# Recognition of a ThiS family protein by an antibody Fv

A phenylalanine, set in a β-strand near the amino terminus, is the landmark of this site on a ThiS family protein from Planctomycetaceae.

Target: MPRVFIPPHVRRLVDGQKQIEVEGSTVEKLVSNLDAQYPGVREVLCLDGALKPGLAVAVDGSMSNRGLHQSVKQESEVHFLPAVGGG

Starting Fv: VH: QVQLVESGGGVVKPGGSLRVSCVVSGFTFSDYDMHWVRQAPGKGLEWVSSISDTGSSTNYAESVKGRFTISRDNAKNSLYLQMNSLRAEDTAVYYCAREFDFLEDDTLNNPWGQGTLVTVSS VL: QAVVTQPPSVSGAPGQRVIISCTGSGSNIGSRFTGHWYQQLPGTAPKLLIYGSTLRLSGVPDRFSGSKSGTSASLAITGLQAEDEADYYCQSELSDITVVFGGGTKLTVL

In silico complex, binder last:
């Protein structure tokens, strides 16, 4: 299963866990399955069907510009990070 | 800016006690787990102890279990390590470290203090 | 007992590439292995360079990179420079509040 790294401000929603293995083939699916198990996770990470403004995702160390549509592999590591990229 | 400032290091005889402290600023202390990491002179880094954001959970390296007590006071932005029954092998620089936060941390906002030296010597 | 193993030293000439390895072993480290990489210059606190085996912190030169395979991680430094001479530590987590460090690797720039 993909491994999702939980930011400190989200951890109280997930029983204090720093990393969670979650089923899903896209970031959207991972967030949905997290929210199903830990209600409120989607609302903290997403707005209007997208990642919140200023939030991006990295999968296996690569910054993604696809947001929730980003594909993930069975053993992928998924991090949330600031969306502001520069040069 | 994130700052972590250790204090309370010094020279103590074997079997003695010492308390080191860390005062933090530049972040919401109560949101983060905290760690003590030590480094003996000329040696590598060794994890000593950790405490959860609320203080409800603690853990210790086997080498210090039963002798050291980690605690925190979230109202004072302070982390503590009470060290009892000190031994020569406890001689080290003791670092206060906040858990890493990828959204907050970079090369300018290092979540480690500069360390305080504890010397256990006859 | 979980152990993280690093070579005690590596060296390279300016402009070359070096790789520092990190291997986890012992109970349950494989399922939780994360290769965080720290640089420590003499007389200073450690600084995190690479989080989660692959994520370079802001302000870290892009000639530093991390990778992971199973219970092993690697720090690669390309275009080696004199200021890269330091001690490098690999760190993994055993639980949400328990960590383990490798023994450290001294990098010498020739």
């Amino acid at each position: 299963m993909p491994r999702v790294f939980i930011p400190p401000h989200v951890r109280r929603l997930v029983d204090g866990q720093k990393q969670i293995e979650v089923e899903g083939s896209t970031v959207e699916k991972l967030v949905s399955n997290l929210d199903a198990q830990y209600p409120g996770v989607r609302e903290v990470l997403c707005l209007d069907g997208a990642l919140k403004p200023g939030l991006a995702v990295a999968v296996d160390g690569s910054m993604s510009n696809r947001g929730l549509h980003q594909s993930v592999k069975q053993e992928s590591e998924v991090h949330f990070l600031p969306a502001v990229g520069g040069g | 800016q994130v700052q972590l400032v250790e204090s309370g290091g010094g020279v103590v005889k074997p079997g003695g006690s010492l308390r080191v402290s860390c005062v933090v600023s530049g972040f919401t202390f109560s949101d983060y787990d905290m760690h003590w990491v030590r480094q003996a002179p000329g040696k590598g880094l060794e994890w000593v102890s950790s405490i959860s954001d609320t203080g409800s959970s603690t853990n210790y390296a086997e080498s210090v279990k039963g002798r050291f007590t980690i605690s925190r006071d979230n109202a004072k932005n302070s982390l503590y390590l009470q060290m009892n029954s000190l031994r020569a092998e406890d001689t080290a620089v003791y670092y206060c470290a906040r858990e890493f936060d990828f959204l907050e941390d970079d090369t300018l906002n290092n979540p480690w203090g500069q360390g305080t030296l504890v010397t256990v010597s006859s | 007992q979980a152990v993280v193993t690093q070579p005690p030293s590596v060296s390279g000439a300016p402009g070359q590439r070096v790789i520092i390895s990190c291997t986890g072993s012992g109970s349950n480290i494989g399922s939780r292995f994360t290769g965080h990489w720290y640089q420590q210059l003499p007389g200073t606190a450690p600084k995190l360079l690479i989080y989660g085996s692959t994520l370079r912190l802001s302000g870290v030169p892009d000639r530093f990179s991390g990778s992971k395979s199973g219970t092993s991680a690697s720090l690669a430094i390309t275009g080696l420079q004199a200021e890269d001479e330091a001690d490098y530590y690999c760190q993994s987590e055993l639980s949400d509040i328990t960590v383990v460090f490798g023994g450290g690797t001294k990098l010498t720039v020739l």

All structures and binding outcomes here are computational estimates, and none has been measured. Binder residues carry H: or L: for the heavy or light chain and are numbered sequentially along each; target residues have no prefix. Each design is made from, and compared with, the best so far, called the parent.

## CDR-H3, CDR-L2 and other binding loops

H:E99D/L:T54D/L:D96W is predicted to bind worse than the starting Fv. It shortens an acid in CDR-H3, adds one to CDR-L2 and replaces one in CDR-L3 with tryptophan. Neither Fv can be placed reliably on the target, so contacts offer no explanation.

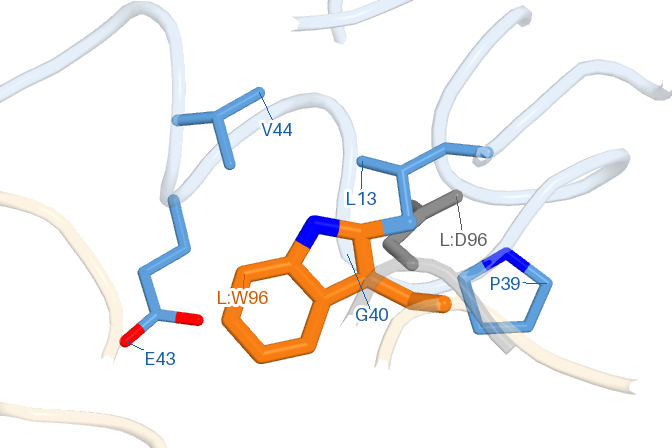
L:D96W near L13, P39, G40, E43 and V44, with the parent laid onto the new pose (old side chain gray, new orange, target blue). The close-ups each come from a single predicted structure, whose polar contacts are dashed; only those that persist from model to model count as bonds in the text.

L:T54S leaves predicted binding about the same. The serine, one methyl group smaller, grazes target loop residues D60 and G61. The starting Fv remains the parent.

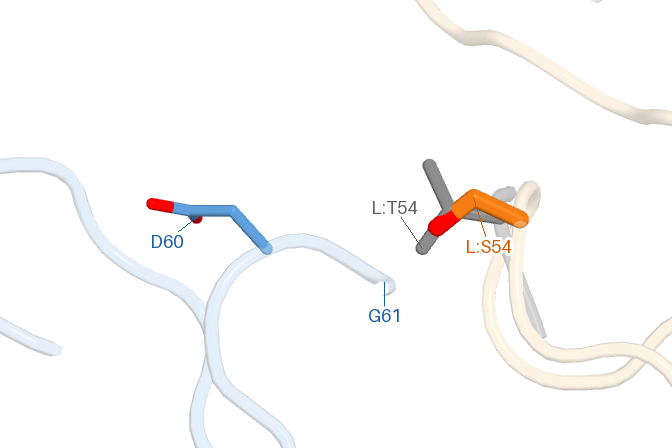
L:T54S beside D60 and G61.

With H:D33T/H:E99F/H:D101V, the Fv is predicted to bind worse. Three carboxylates disappear from CDR-H1 and CDR-H3, but without a dependable pose the loss cannot be traced to any contact.

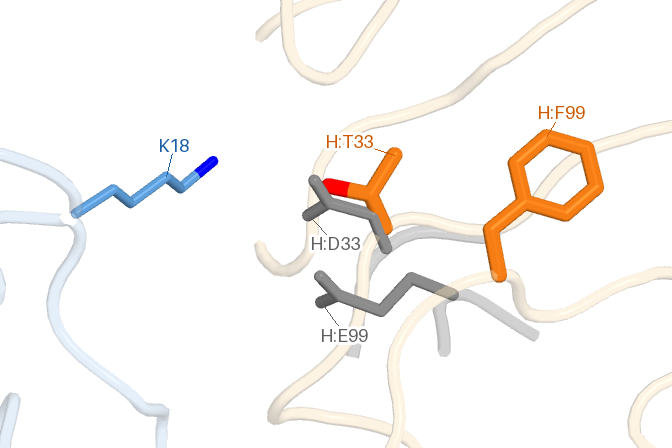
H:D33T/H:E99F near K18, with the parent laid onto the new pose.

H:F102I/H:T107Q/L:T54L is predicted to bind far better and becomes the parent. A credible pose emerges: H:I102 in CDR-H3 lightly meets strand residues F80, L81 and P82, while L:L54 rests against D60 and E77. H:Q107 makes no consistent contact. The aliphatic side chains may fit these surfaces better, but this design cannot apportion the credit.

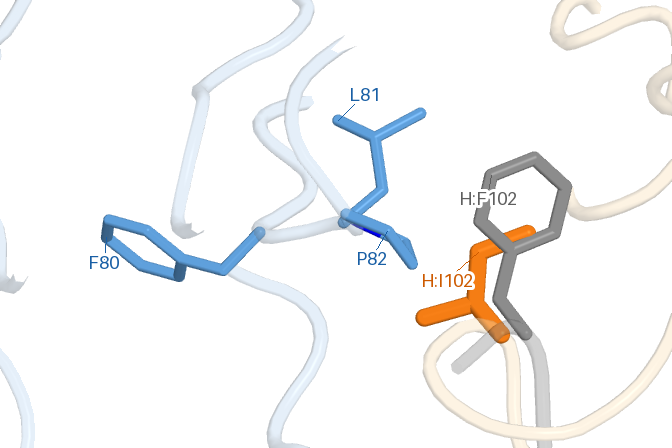
H:F102I beside F80, L81 and P82.

## The light chain and the target strands

The CDR-L1 mutant L:R32H is predicted to bind worse. The arginine only brushes R3, and histidine finds no lasting partner. Elsewhere, L:T34 and L:Y51 lose their packing on F5, and H:D33 loses its salt bridge to R11. These indirect losses may outweigh new contacts with target L55 and G61.

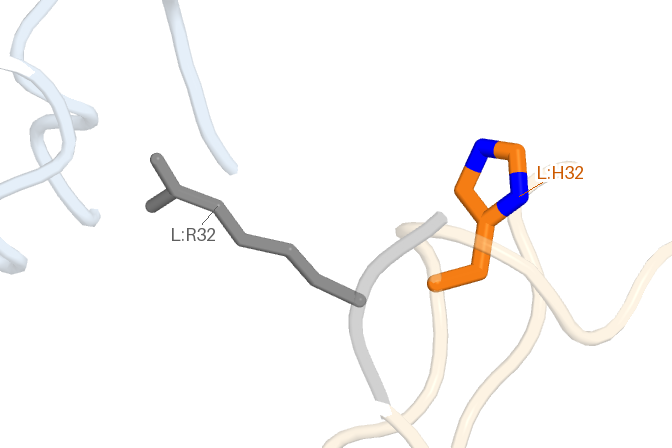
L:R32H, with the parent laid onto the new pose and no target residue near enough to draw.

L:G52Y is predicted to bind about as well as the parent and is not kept. Glycine in this CDR-L2 position skims F5, E77 and H79, whereas tyrosine packs against F5 and H79. However, L:T34 leaves F5, and the salt bridges from H:D33 to R11 and H:D53 to R12 disappear. The added ring appears to trade one set of contacts for another.

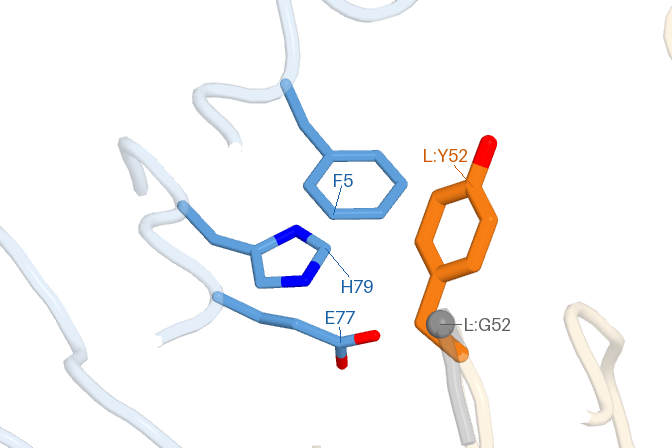
L:G52Y beside F5, E77 and H79.

## The short helix and its surroundings

H:Y32N/H:E99F/L:L55V is predicted to bind far worse. In the parent, H:Y32 of CDR-H1 lies against P8 of the helix, H:E99 pairs with R11 and K18, and L:L55 covers G61 and H79. The design removes a ring, a charge and some aliphatic bulk together, and no trustworthy pose remains. Any of these could be responsible.

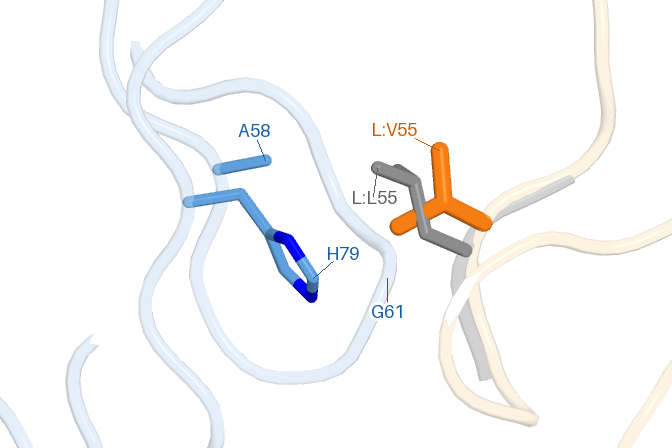
L:L55V near A58, G61 and H79, with the variant laid onto the parent's pose.

For H:E99D/H:L103M/L:Y51L, the prediction is worse binding. Aspartate still reaches R11 and K18, though H:D33 parts from R11. Methionine in CDR-H3 keeps leucine's contacts with P7 and L81, exchanging P82 for H9 and L55. Framework residue L:Y51 packs against F5 and H79, but its replacement only grazes H79. Lost aromatic packing is a plausible cause, though not an isolated one.

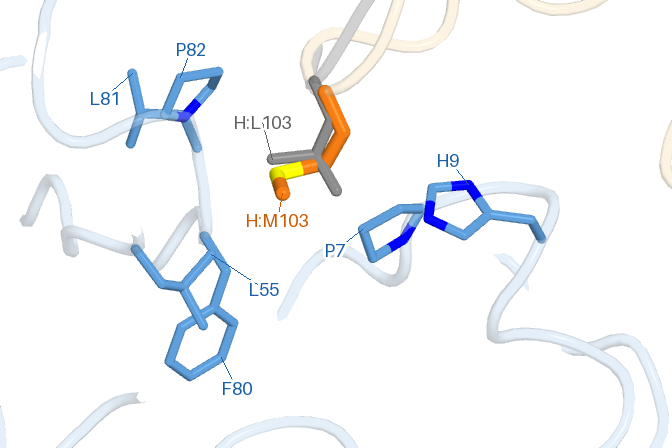
H:L103M among P7, H9, L55, F80, L81 and P82.

The H:S30Q/H:Y32A/H:E99Y design is predicted to bind worse. None of the new residues holds a steady contact, so the H:S30 backbone hydrogen bond to R12, the packing on P8 and the H:E99 salt bridges all go, as does the H:D33 bridge to R11. New packing of L:D96 on Q17 apparently cannot compensate.

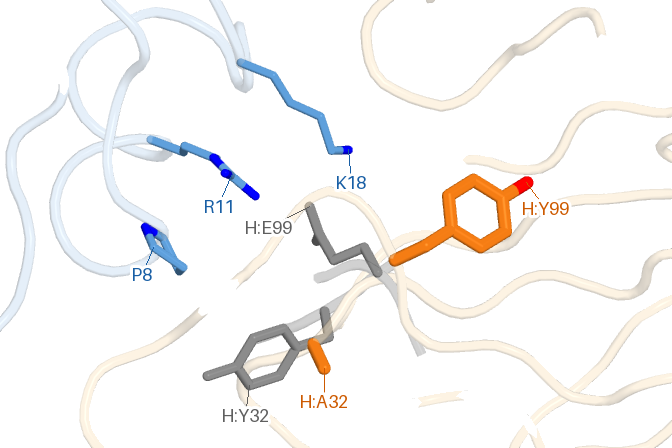
H:Y32A/H:E99Y near P8, R11 and K18.

Restoring the starting residue with H:I102F gives an Fv predicted to bind worse. Phenylalanine packs more fully on L81 than isoleucine does, yet H:L103 loses P82, and L:T34 and L:Y51 both lose F5. The larger ring probably disturbs how the two chains sit. This single mutation shows that isoleucine contributes to the parent's predicted advantage, despite its light contacts.

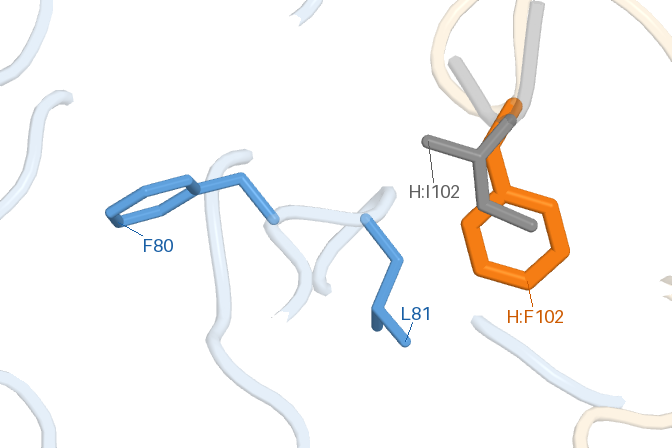
H:I102F beside F80 and L81.

H:D31E/H:Y32D/L:S53A is predicted to bind far worse, and its placement becomes uncertain. In the parent, H:D31 forms a salt bridge with R12, H:Y32 covers P8, and L:S53 just reaches E77. Aromatic rings pack well against proline and aspartate offers no comparable surface, which makes H:Y32D a suspect, although the other mutations may contribute.

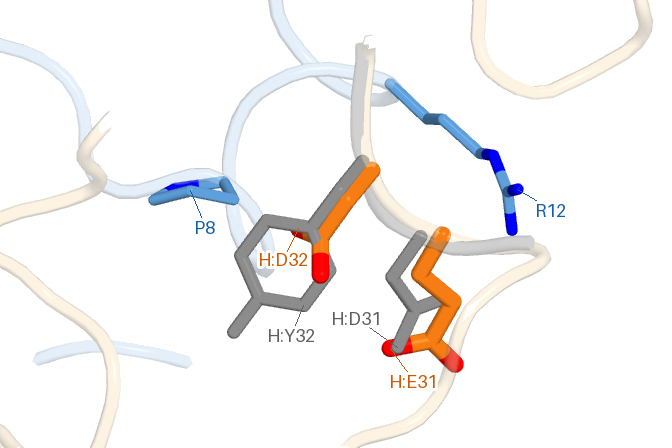
H:D31E/H:Y32D near P8 and R12, with the variant laid onto the parent's pose.

With H:E99M alone, predicted binding is far worse. Methionine resembles glutamate in size but cannot form its salt bridges with R11 and K18, and the complex no longer has a well-defined pose. The negative charge therefore seems to be what matters.

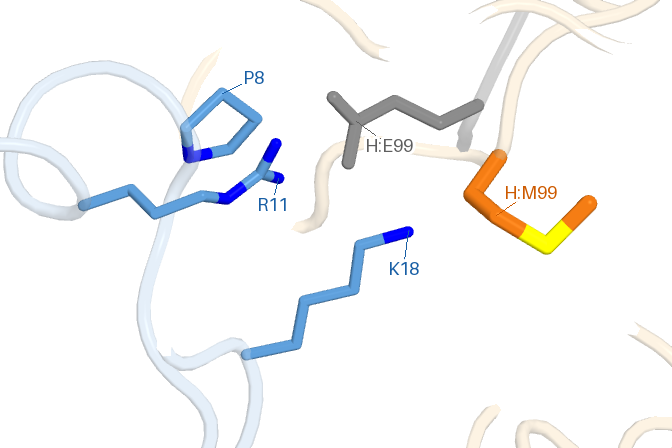
H:E99M near P8, R11 and K18, with the variant laid onto the parent's pose.

## CDR-H3 between helix and strands

H:L103M on its own is predicted to bind better and becomes the parent. Leucine contacts P7, L81 and P82; methionine gives up P7 but adds H9 on the helix and L55 on a strand. Its longer, flexible, unbranched side chain seems better able to span this largely nonpolar patch. H:I102 also settles against H79 and L81, and L:D96 against Q17, while H:S30 loses its hydrogen bond to R12. The earlier setback with methionine thus points to H:E99D, L:Y51L or the combination.

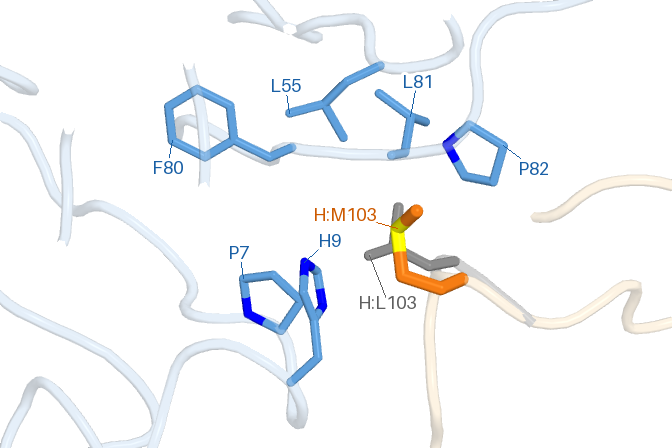
H:L103M with P7, H9, L55, F80, L81 and P82.

One position along, H:E104F is predicted to bind worse. Glutamate has no regular partner here, and phenylalanine gains only a glancing contact with H9. The pose shifts: L:L54 gains G61, but H:M103 loses H9, H:I102 loses H79, and the L:F33 backbone loses its hydrogen bond to R3. The ring seems to displace more than it supplies.

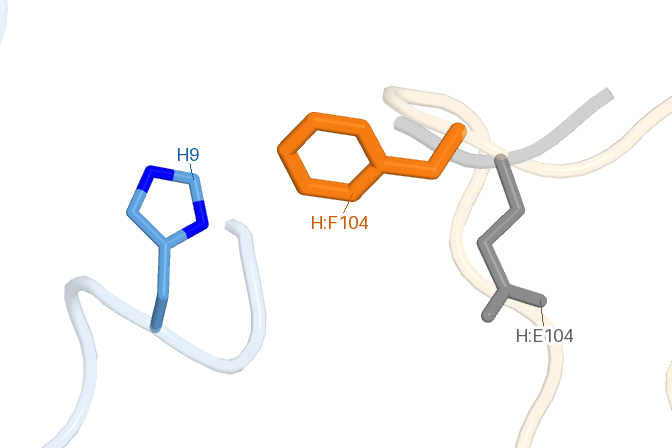
H:E104F beside H9.

## CDR-L2 and CDR-L1

L:L54S makes little difference to predicted binding, and the parent stays. Leucine packs against D60 and E77, with a backbone hydrogen bond to E77. Serine instead hydrogen-bonds to the G61 backbone, while L:S53 bonds to E77 and H:I102 leaves H79. Polar contacts can apparently substitute for packing here.

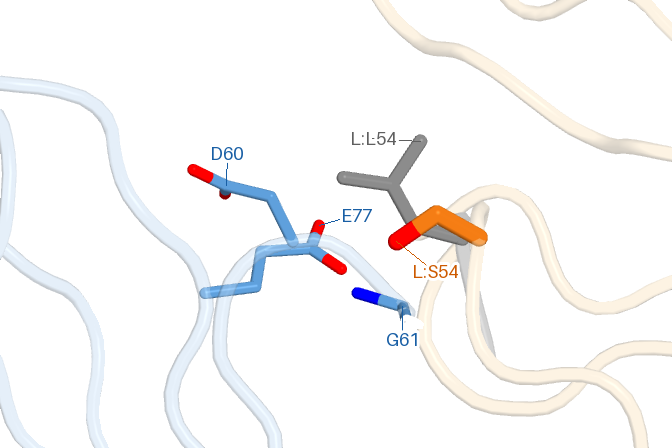
L:L54S beside D60, G61 and E77.

On this parent, L:R32H is predicted to bind about equally well and is not carried forward. Arginine lightly touches R3 and Q19, histidine only R3. H:I102 loses H79, perhaps offset by L:K68 no longer lying near the like-charged R3. The contrast with this mutation's earlier result suggests that its effect depends on the rest of the interface.

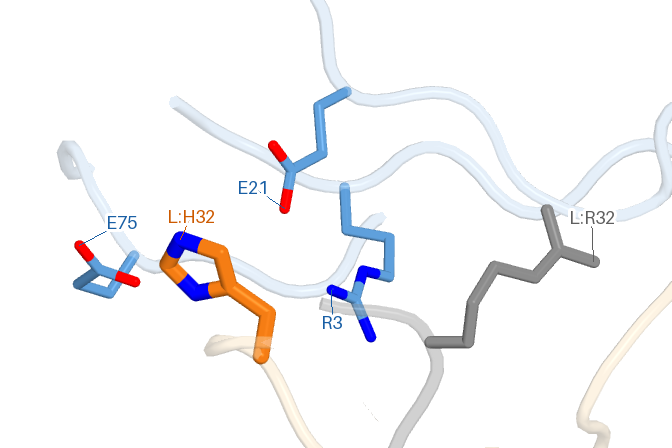
L:R32H near R3, E21 and E75, with the parent laid onto the new pose.

## The interface as a whole

The best design is H:F102I/H:L103M/H:T107Q/L:T54L. It is predicted to bind far better than the starting Fv, and its interface is modelled with moderate confidence.

Final Fv: VH: QVQLVESGGGVVKPGGSLRVSCVVSGFTFSDYDMHWVRQAPGKGLEWVSSISDTGSSTNYAESVKGRFTISRDNAKNSLYLQMNSLRAEDTAVYYCAREFDIMEDDQLNNPWGQGTLVTVSS VL: QAVVTQPPSVSGAPGQRVIISCTGSGSNIGSRFTGHWYQQLPGTAPKLLIYGSLLRLSGVPDRFSGSKSGTSASLAITGLQAEDEADYYCQSELSDITVVFGGGTKLTVL

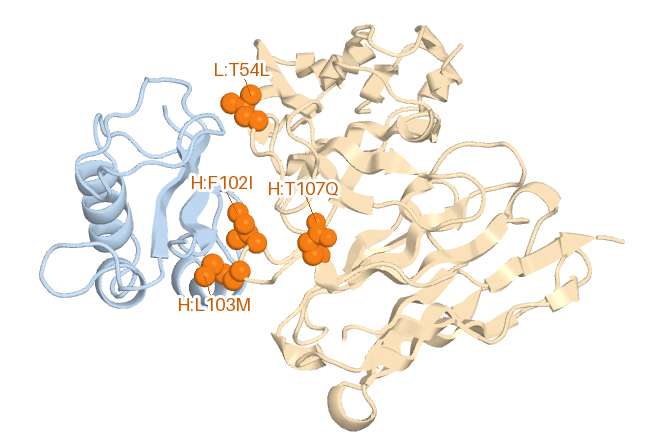
The final complex, with the target pale blue, the binder pale orange and side chains that differ from the start as orange spheres.

The predictions favor acids facing the target's basic residues: in the final model, H:E99 pairs with R11 and H:D33 with K18. On the nonpolar patch around L81, they prefer isoleucine to phenylalanine at H:102, and methionine to leucine at H:103. They also support keeping aromatic H:Y32 on P8 and L:Y51 on F5 and H79, with aliphatic L:L55 nearby, although these were changed only alongside other mutations. L:54 accepts either leucine or serine.

The changes to avoid are neutralizing H:99 and placing phenylalanine at H:102 or H:104. Added bulk deserves caution, since in these models a new local contact often comes at the expense of contacts elsewhere.